Target, a coat protein from Leviviricetes (possibly one domain of it): MALGNTLTITLDGSGGTAKVLNLIDDGNYSSEYFLPGTTSNFRAKVRHSKESAKAGAIQYIRHNVEFTEEVFADGATPAFIRQAYFVIRHKEGDVEASVTDLGEALSFFMTDTTLTKLFGWES

Starting design, a 93-residue minibinder: GLSPEEVVELFKNLPDEKVEELAKEVAKDKGISVEKAKEYAFKGRERARKDPDFKRDTEWNVFMWNREYGPSLEDQLFAVANFPVNEEEMYNQ

Backbone model:
């Protein structure tokens, strides 16, 4: 099931530019959202999967949210993409609060300051 | 063993009878009918051929498998055939 009929991404955070993507595909445990623009497109994909495991081993579930900006060619500059994605893995039947707390922790860590440092190759 | 990308490419190009053999092993492991396992495995091969997102998810599945169990080719092919069966089971709940 999709997260909703629209998915809003806000560039540059608080006070930034909101992009409202519309649901264009709603498949089995997946969805795709799209917003066309004049210089780029915005695309978001949400997918869920259950990983393979041997009998008796722990079964893991994977959740993936992927944002893509598809930047159009402009003069001598060819088209290119920007992508950011979030993945969380947890065992089947795990404690919801523990899983969502970990996901939230990563989200809070990805501040403008942190992302600027990453762009500057700090680790 | 093969890289995750190489394993998935091999799976995409397996002859039907090899996919059926893998599906029988999956059916035994999951305790489902051979007919269901075959149906889901063939859907998986077709999706891996046509859907770049599913192909990428399948490659990741092999990557995680290799880290957990090692990169034996027989086991890798089982993992790839098992993956779409997992999805169909989730979908049909």
């Amino acid at each position: 099931m999709a997260l909703g009929n629209t998915l809003t991404i806000t560039l540059d955070g608080s006070g930034g530019t909101a992009k409202v993507l519309n649901l264009i595909d709603d498949g089995n445990y997946s969805s795709e959202y799209f917003l066309p623009g004049t210089t780029s497109n915005f695309r978001a994909k949400v997918r869920h999967s259950k990983e393979s495991a041997k009998a008796g081993a722990i079964q893991y579930i994977r959740h993936n949210v992927e944002f893509t900006e598809e930047v159009f060619a402009d003069g001598a500059t060819p088209a290119f993409i920007r992508q950011a994605y979030f993945v969380i893995r947890h065992k089947e039947g795990d404690v919801e609060a523990s899983v969502t707390d970990l996901g939230e922790a990563l989200s809070f860590f990805m501040t403008d300051t942190t992302l600027t440092k990453l762009f500057g190759w700090e680790s | 063993g093969l890289s995750p990308e190489e394993v998935v490419e091999l799976f995409k190009n397996l002859p039907d009878e090899k996919v059926e053999e893998l599906a029988k092993e999956v059916a035994k492991d999951k305790g489902i009918s051979v007919e269901k396992a075959k149906e889901y495995a063939f859907k998986g091969r077709e999706r891996a051929r046509k859907d770049p997102d599913f192909k990428r998810d399948t490659e990741w599945n092999v990557f995680m498998w290799n880290r957990e169990y090692g990169p034996s080719l027989e086991d890798q092919l089982f993992a790839v055939a098992n993956f779409p069966v997992n999805e169909e089971e989730m979908y049909n709940q």

The site centres on target residues 45 to 54, a strand running into a loop, and includes nearby Asn28, Tyr29, Arg62, Glu66 and Arg89. It is rich in positive charge. The binder meets it with helix 4, which carries positions 53 to 69, and helix 5, which carries positions 75 to 91. All structures and effects on binding described here come from a prediction model, not from laboratory measurement.

Every mutation is in the binder, and each trial is compared with the working design, the best so far, which is initially the starting sequence.

What does p.Asn61His do in helix 4? Predicted affinity falls steeply. Asn61 hydrogen-bonds to target Ser52, including its backbone, whereas the histidine variant cannot be placed reliably on the target. The larger ring may not fit where the small amide sits.

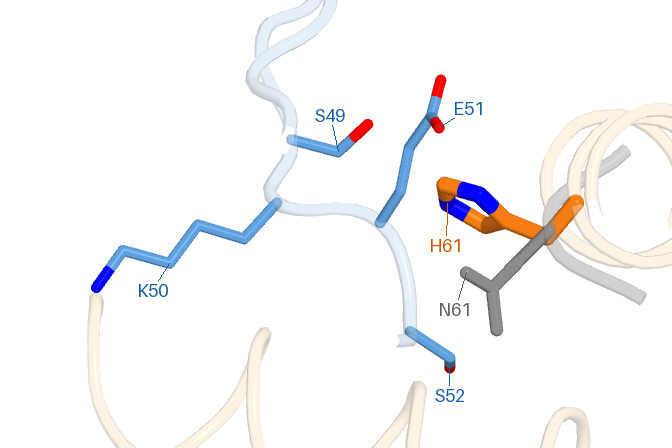
The p.Asn61His mutation beside target Ser49 to Ser52, with the old side chain gray, the new one orange and target residues blue. Here and below, any dashes link polar atoms that lie close in one sampled model; a bond that most other predictions lack is treated as absent in the text.

How does p.Asn86Asp fare in helix 5? It scores below the working design. Asn86 lies against target Lys50 and hydrogen-bonds to the backbone of Lys50 and Glu51. With aspartate, the binder's placement is uncertain. A carboxylate cannot donate hydrogen bonds as an amide does, which may be the reason.

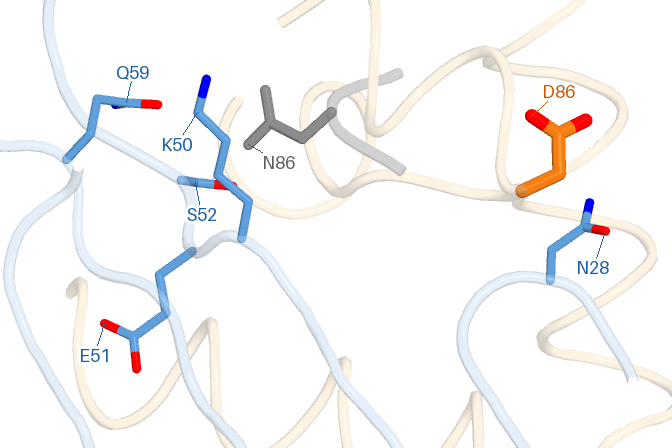
The p.Asn86Asp variant laid onto the earlier design's pose, near target Lys50, Glu51 and Ser52.

Near the end of helix 5, what follows from p.Met90Phe? The score is about level, so methionine stays. Met90 touches target Tyr29, Ser49 and Lys50, and its backbone hydrogen-bonds to Tyr29. Phenylalanine retains only the packing with Tyr29, so either that contact compensates or the others contribute little.

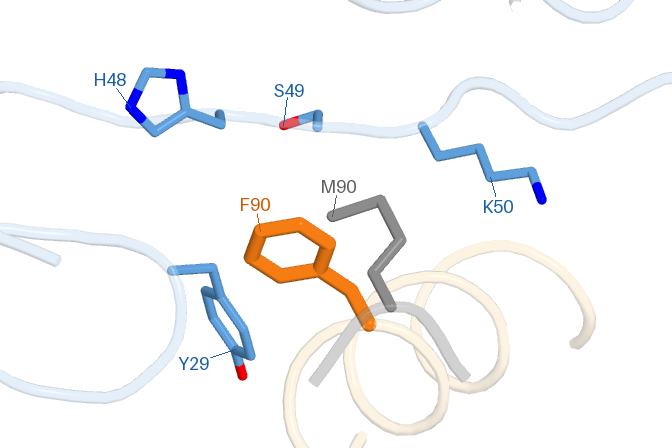
Position 90 in p.Met90Phe, with target Tyr29, Ser49 and Lys50.

What is the effect of p.Asn82His, also in helix 5? Predicted affinity is essentially unchanged, and the mutation is not kept. Like asparagine, histidine packs against and hydrogen-bonds to target Ser52, and it also bonds to the backbone of target Ala53. Elsewhere, binder Asp29 engages target Ala55 while binder Met90 leaves target Lys50. The added contacts bring no net benefit.

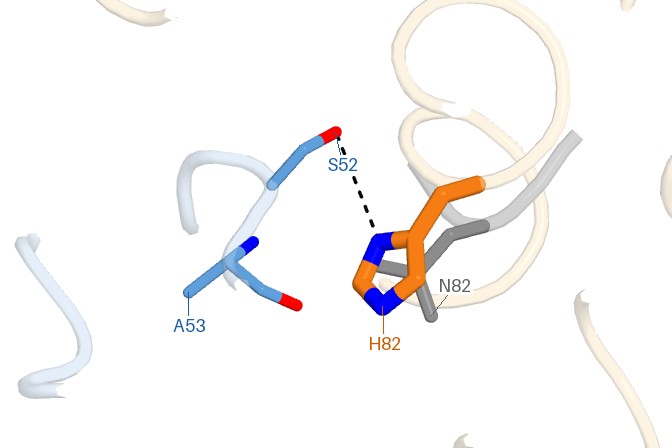
The p.Asn82His mutation next to target Ser52 and Ala53.

And p.Asn82Phe at the same position? This variant is inferior by the score. No dependable arrangement of the complex emerges, so its contacts are unknown. Phenylalanine cannot reproduce the side-chain hydrogen bond that asparagine and histidine make to target Ser52, which suggests that the position needs a polar group.

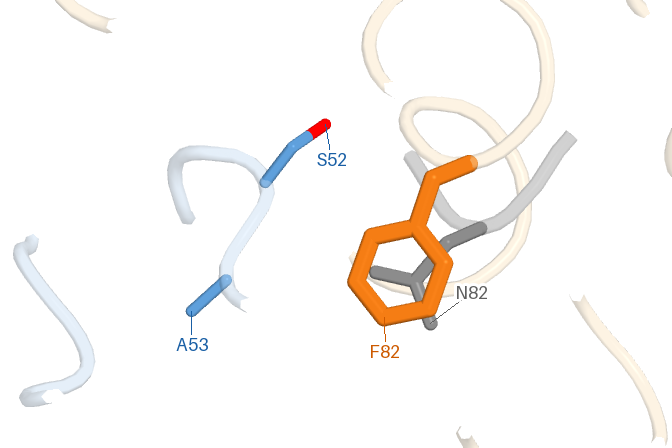
The p.Asn82Phe mutation, drawn with target Ser52 and Ala53.

How does the end of helix 5 respond to p.Tyr91Trp? The modelled interaction is about as strong as before, and tyrosine is retained. Either ring rests on target Asn28 and Tyr29, so the extra bulk finds no new partner. Binder Lys30 also comes close to the like charge of target Lys50.

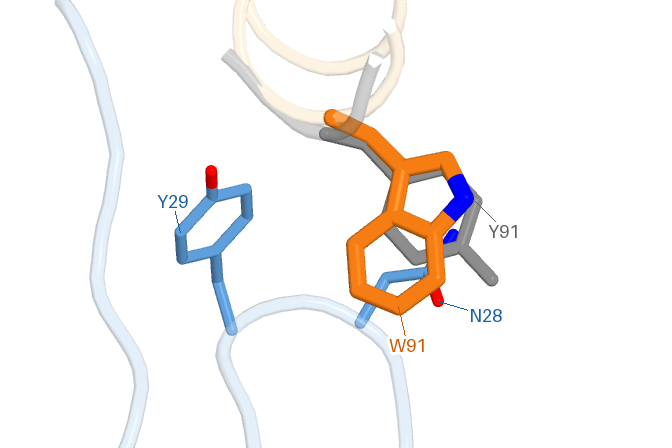
Target Asn28 and Tyr29 alongside p.Tyr91Trp.

Back in helix 4, what comes of p.Arg56Gln? Predicted affinity rises, and this variant becomes the working design. Arg56 forms a salt bridge with target Glu66 but sits near target Arg47, another positive charge. Neutral glutamine gives up the bridge and hydrogen-bonds to Arg47. Turning a repulsion into a hydrogen bond apparently outweighs the lost ion pair.

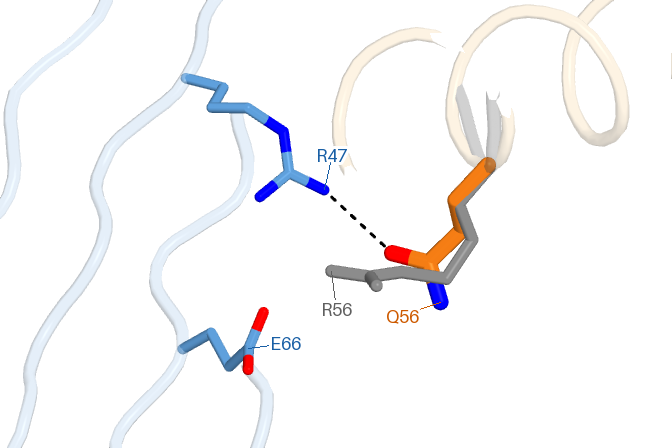
The p.Arg56Gln mutation with target Arg47 and Glu66.

What happens with p.Ala79Leu in helix 5? It scores far below the working design. Ala79 hydrogen-bonds to target Ser52 through its own backbone, which requires a close approach. The model finds no convincing placement for the leucine variant, plausibly because the branched side chain crowds that approach.

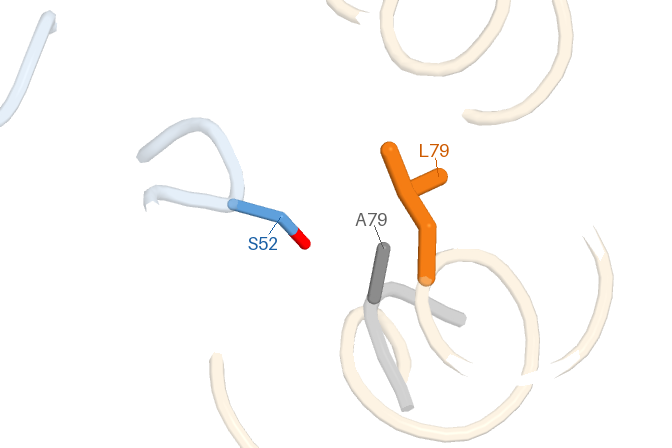
Target Ser52 and the p.Ala79Leu mutation.

Where does p.Gln56Ser leave the design? The modelled interaction gets much weaker. Serine loses the hydrogen bond to target Arg47 and has no lasting target contact, while binder Tyr69 loses its packing with target Ala53 and its bond to the backbone of target Lys54. Removing the positive charge at position 56 thus seems insufficient: the side chain probably must also reach the target.

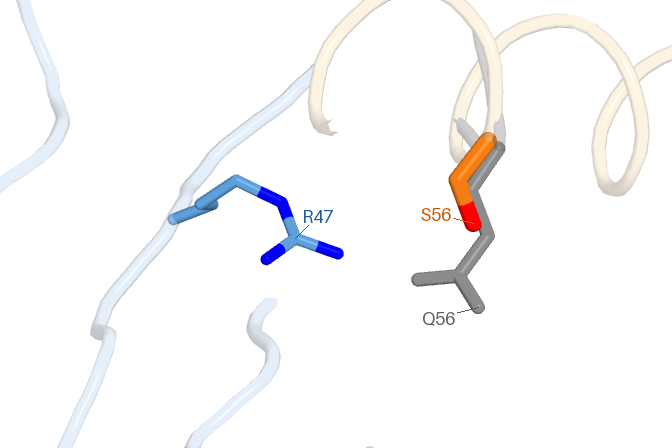
The p.Gln56Ser mutation opposite target Arg47.

What does the model make of p.Asn82Gln? It is superior by the score and is carried forward together with Gln56. The longer amide still packs against target Ser52, but its hydrogen bond moves to the backbone of target Ala53. Among other shifts, binder Glu89 gains a salt bridge with target Lys50, and binder Asp57 loses one with target Arg62. Histidine also reaches Ala53 without scoring higher, so that bond alone does not explain the gain; glutamine's flexibility may allow a better fit.

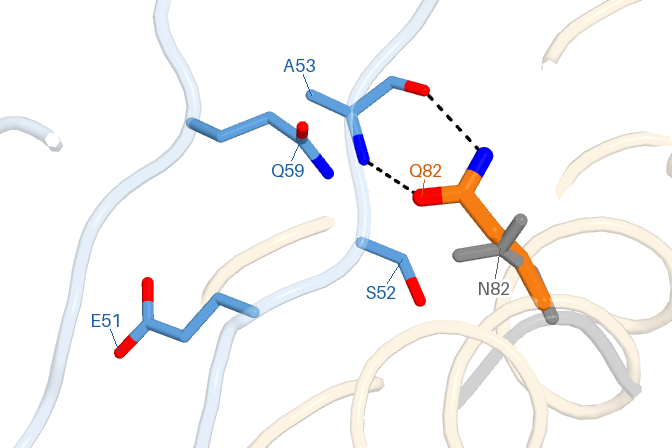
Position 82 in p.Asn82Gln, near target Ser52 and Ala53.

How does p.Tyr69Gln play out in helix 4? It is expected to hurt binding. Tyr69 lies against target Ala53 and Lys54 and hydrogen-bonds to the Lys54 backbone, while glutamine only grazes target Lys54 and Ala57. Binder Asp57 regains its bridge to target Arg62, but this apparently cannot replace the ring's contacts.

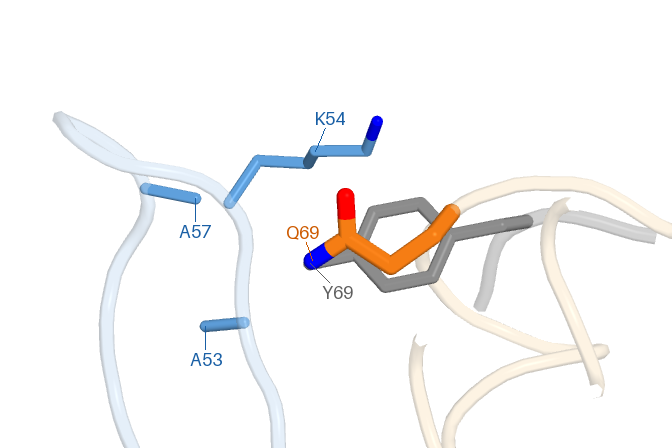
The p.Tyr69Gln mutation beside target Ala53, Lys54 and Ala57.

Does p.Asp75Glu, in helix 5, make a difference? Hardly any by the score, so aspartate remains. Both acids form a salt bridge with target Lys54, whose long, flexible side chain can presumably adjust to either length.

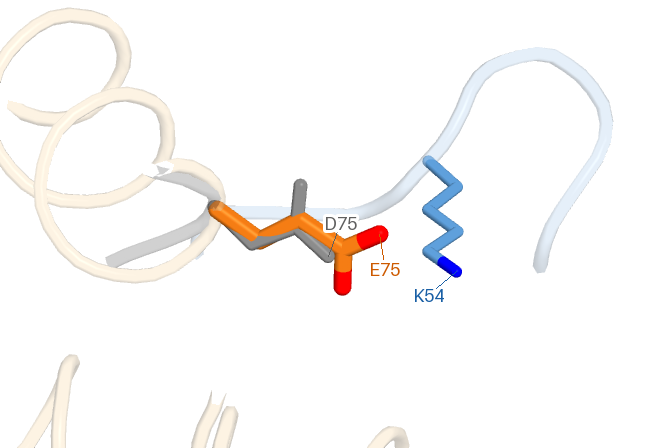
Target Lys54 with the p.Asp75Glu mutation.

What about p.Tyr91Phe, which removes a hydroxyl group? Predicted affinity holds steady, and the working design is unchanged. Phenylalanine keeps the packing with target Asn28 and Tyr29, and its backbone adds a hydrogen bond to Tyr29. Since all the aromatic residues tried here perform alike, the hydroxyl appears dispensable.

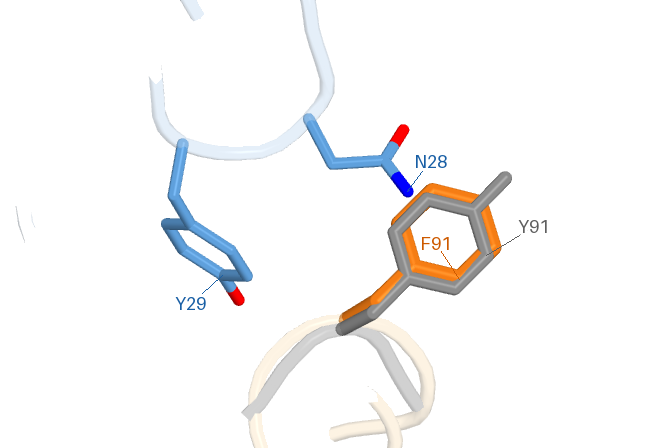
The p.Tyr91Phe mutation against target Asn28 and Tyr29.

How does p.Tyr69Arg compare with the working design? It scores below it. Arginine merely brushes target Ser52, Ala53, Ala57 and Ile58, losing tyrosine's packing and hydrogen bond. Binder Glu68 gains a salt bridge to target Arg89 and binder Asp57 one to target Arg62, but the bridges to target Lys54 and Lys50 disappear. As with glutamine, a flexible polar chain seems a poor substitute for the ring.

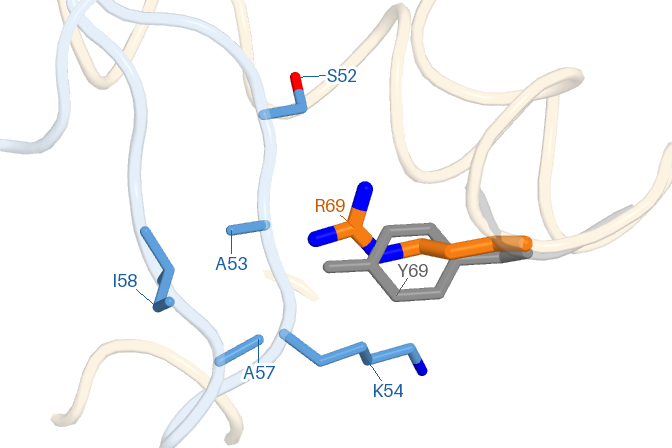
Position 69 in p.Tyr69Arg, with target Ser52, Ala53, Lys54, Ala57 and Ile58.

What results from p.Asn61Asp? The score barely moves, and asparagine is kept. Aspartate preserves the hydrogen bonding to target Ser52 and packs against it and target Glu51, while binder Asp57 recovers its bridge to target Arg62. Set beside the histidine result, this suggests that size and hydrogen-bond geometry matter more here than neutrality.

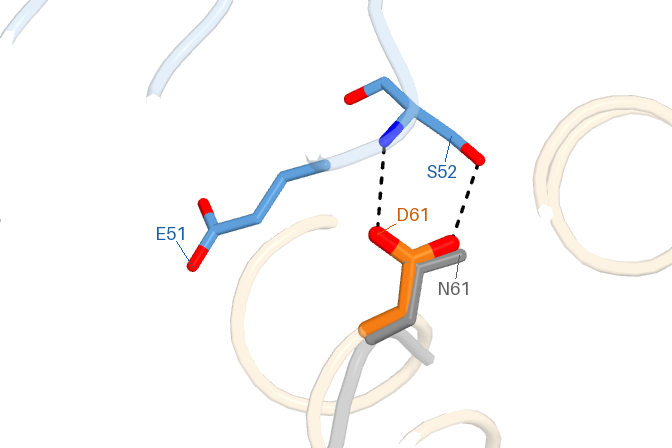
The p.Asn61Asp mutation next to target Glu51 and Ser52.

What is predicted for p.Asn86Glu? The modelled interaction gets weaker. Glutamate forms a salt bridge with target Lys50 but abandons asparagine's hydrogen bonds to the backbone of target Lys50 and Glu51. Binder Glu89 also loses its own bridge to that lysine. Both acids at position 86 score below the amide, which points to a need for a hydrogen-bond donor, even with a positive charge nearby.

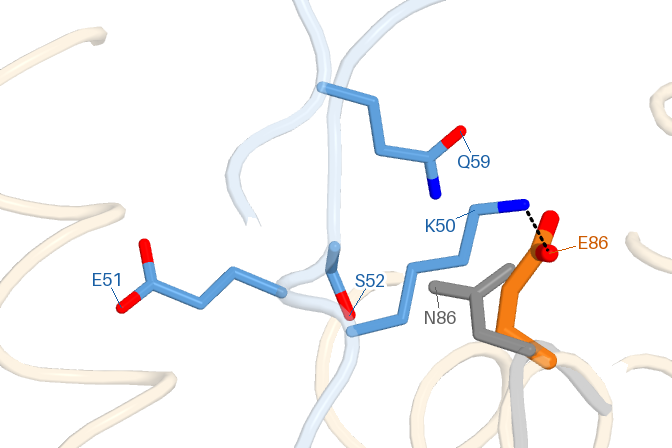
The p.Asn86Glu mutation near target Lys50, Glu51 and Ser52.

One residue along, how does p.Glu87Gln do? It is expected to help binding and joins Gln56 and Gln82 in the working design. Glu87 has no persistent contact with the target, whereas glutamine packs against target Ser49 and hydrogen-bonds to the backbone of target Lys50, probably by donating from its amide. The gain comes even though binder Asn86 gives up its bond to that backbone, binder Glu89 its bridge to Lys50, and binder Met90 its contact with Ser49.

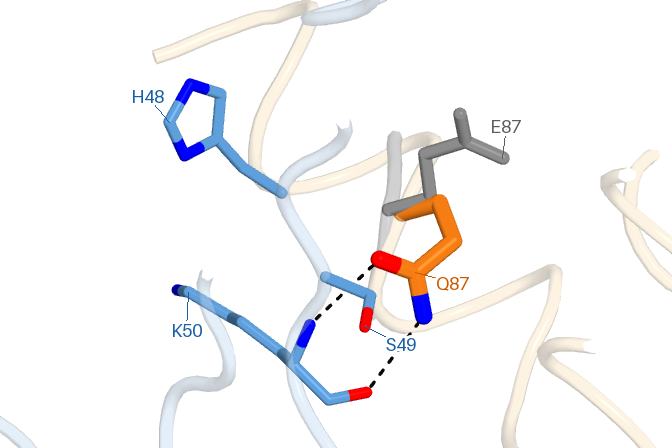
Position 87 in p.Glu87Gln, with target His48, Ser49 and Lys50.

What does p.Phe83Gln bring to the middle of helix 5? Predicted affinity falls sharply. Phe83 covers target Ser49, Lys50 and Glu51, and its backbone hydrogen-bonds to target Ser52. Glutamine makes only a glancing contact with Ser52, and binder Gln87 loses its bond to the Lys50 backbone. New contacts from binder Glu89 and Met90 do not compensate. The ring probably seats the helix so that its polar neighbours can bond.

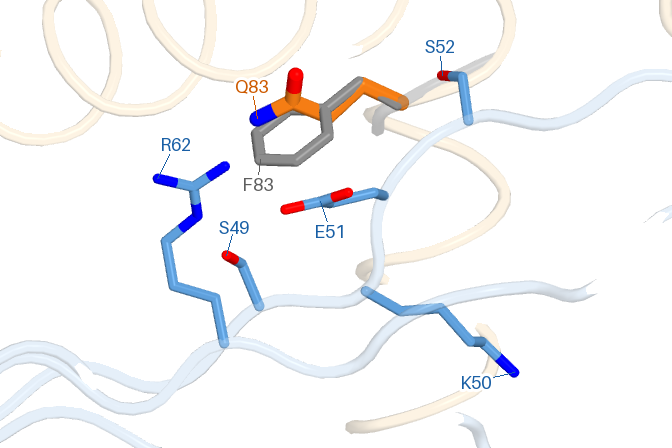
The p.Phe83Gln mutation facing target Ser49 to Ser52.

And what is the outcome of p.Gln87Arg? It is markedly inferior by the score, so glutamine stays. The binder can no longer be placed with confidence, leaving no reliable contacts to set against those of Gln87 with target Ser49 and Lys50. A long cation is likely to be crowded or repelled beside that lysine.

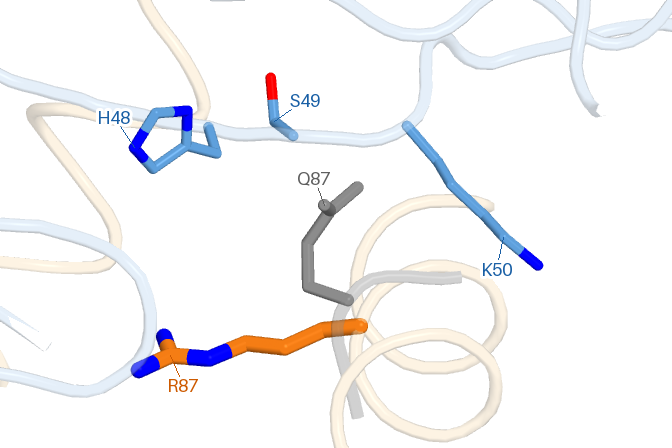
The p.Gln87Arg mutation alongside target His48, Ser49 and Lys50.

The best design overall is p.Arg56Gln + p.Asn82Gln + p.Glu87Gln. It scores far above the starting design, and its interface is predicted with confidence.

Its sequence is: GLSPEEVVELFKNLPDEKVEELAKEVAKDKGISVEKAKEYAFKGRERARKDPDFKQDTEWNVFMWNREYGPSLEDQLFAVAQFPVNQEEMYNQ

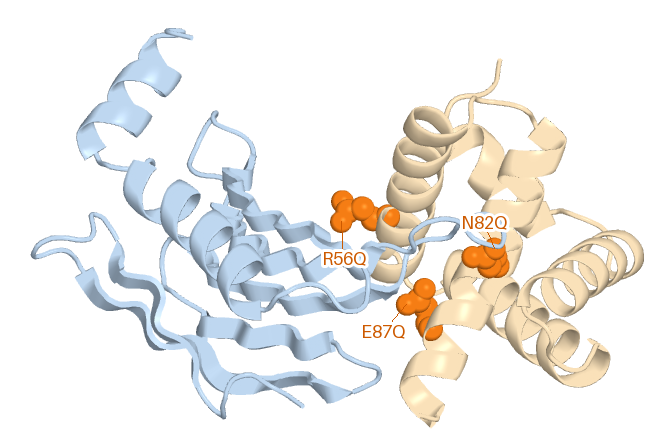
The whole final complex, with the target pale blue, the binder pale orange and the side chains that differ from the start as orange spheres.

For this target, the predictions favor neutral amides that hydrogen-bond along its stretch from Ser49 to Ala53. On the binder, that means glutamine at 82 and 87, asparagine at 86, and asparagine or the similarly sized aspartate at 61. Position 56 does best with glutamine, which reaches target Arg47 without repelling it. Around these, the predictions favor a small residue at 79, phenylalanine at 83 and tyrosine at 69.

Other binder positions are more forgiving: 75 takes either acid opposite target Lys54, 90 takes methionine or phenylalanine, and 91 takes tyrosine, phenylalanine or tryptophan. Binder Asp53 and Asp57 pair with target Arg47, and binder Trp60, Met64 and Trp65 supply packing, though none of these is tested by mutation.

The predictions argue against arginine at binder positions 56, 69 and 87, histidine at 61, leucine at 79, phenylalanine at 82, serine at 56, and glutamine in place of the rings at 69 and 83. Nor does the site's positive charge make acids welcome everywhere: at 86 and 87, beside the target's backbone, an amide gives the stronger predicted interaction.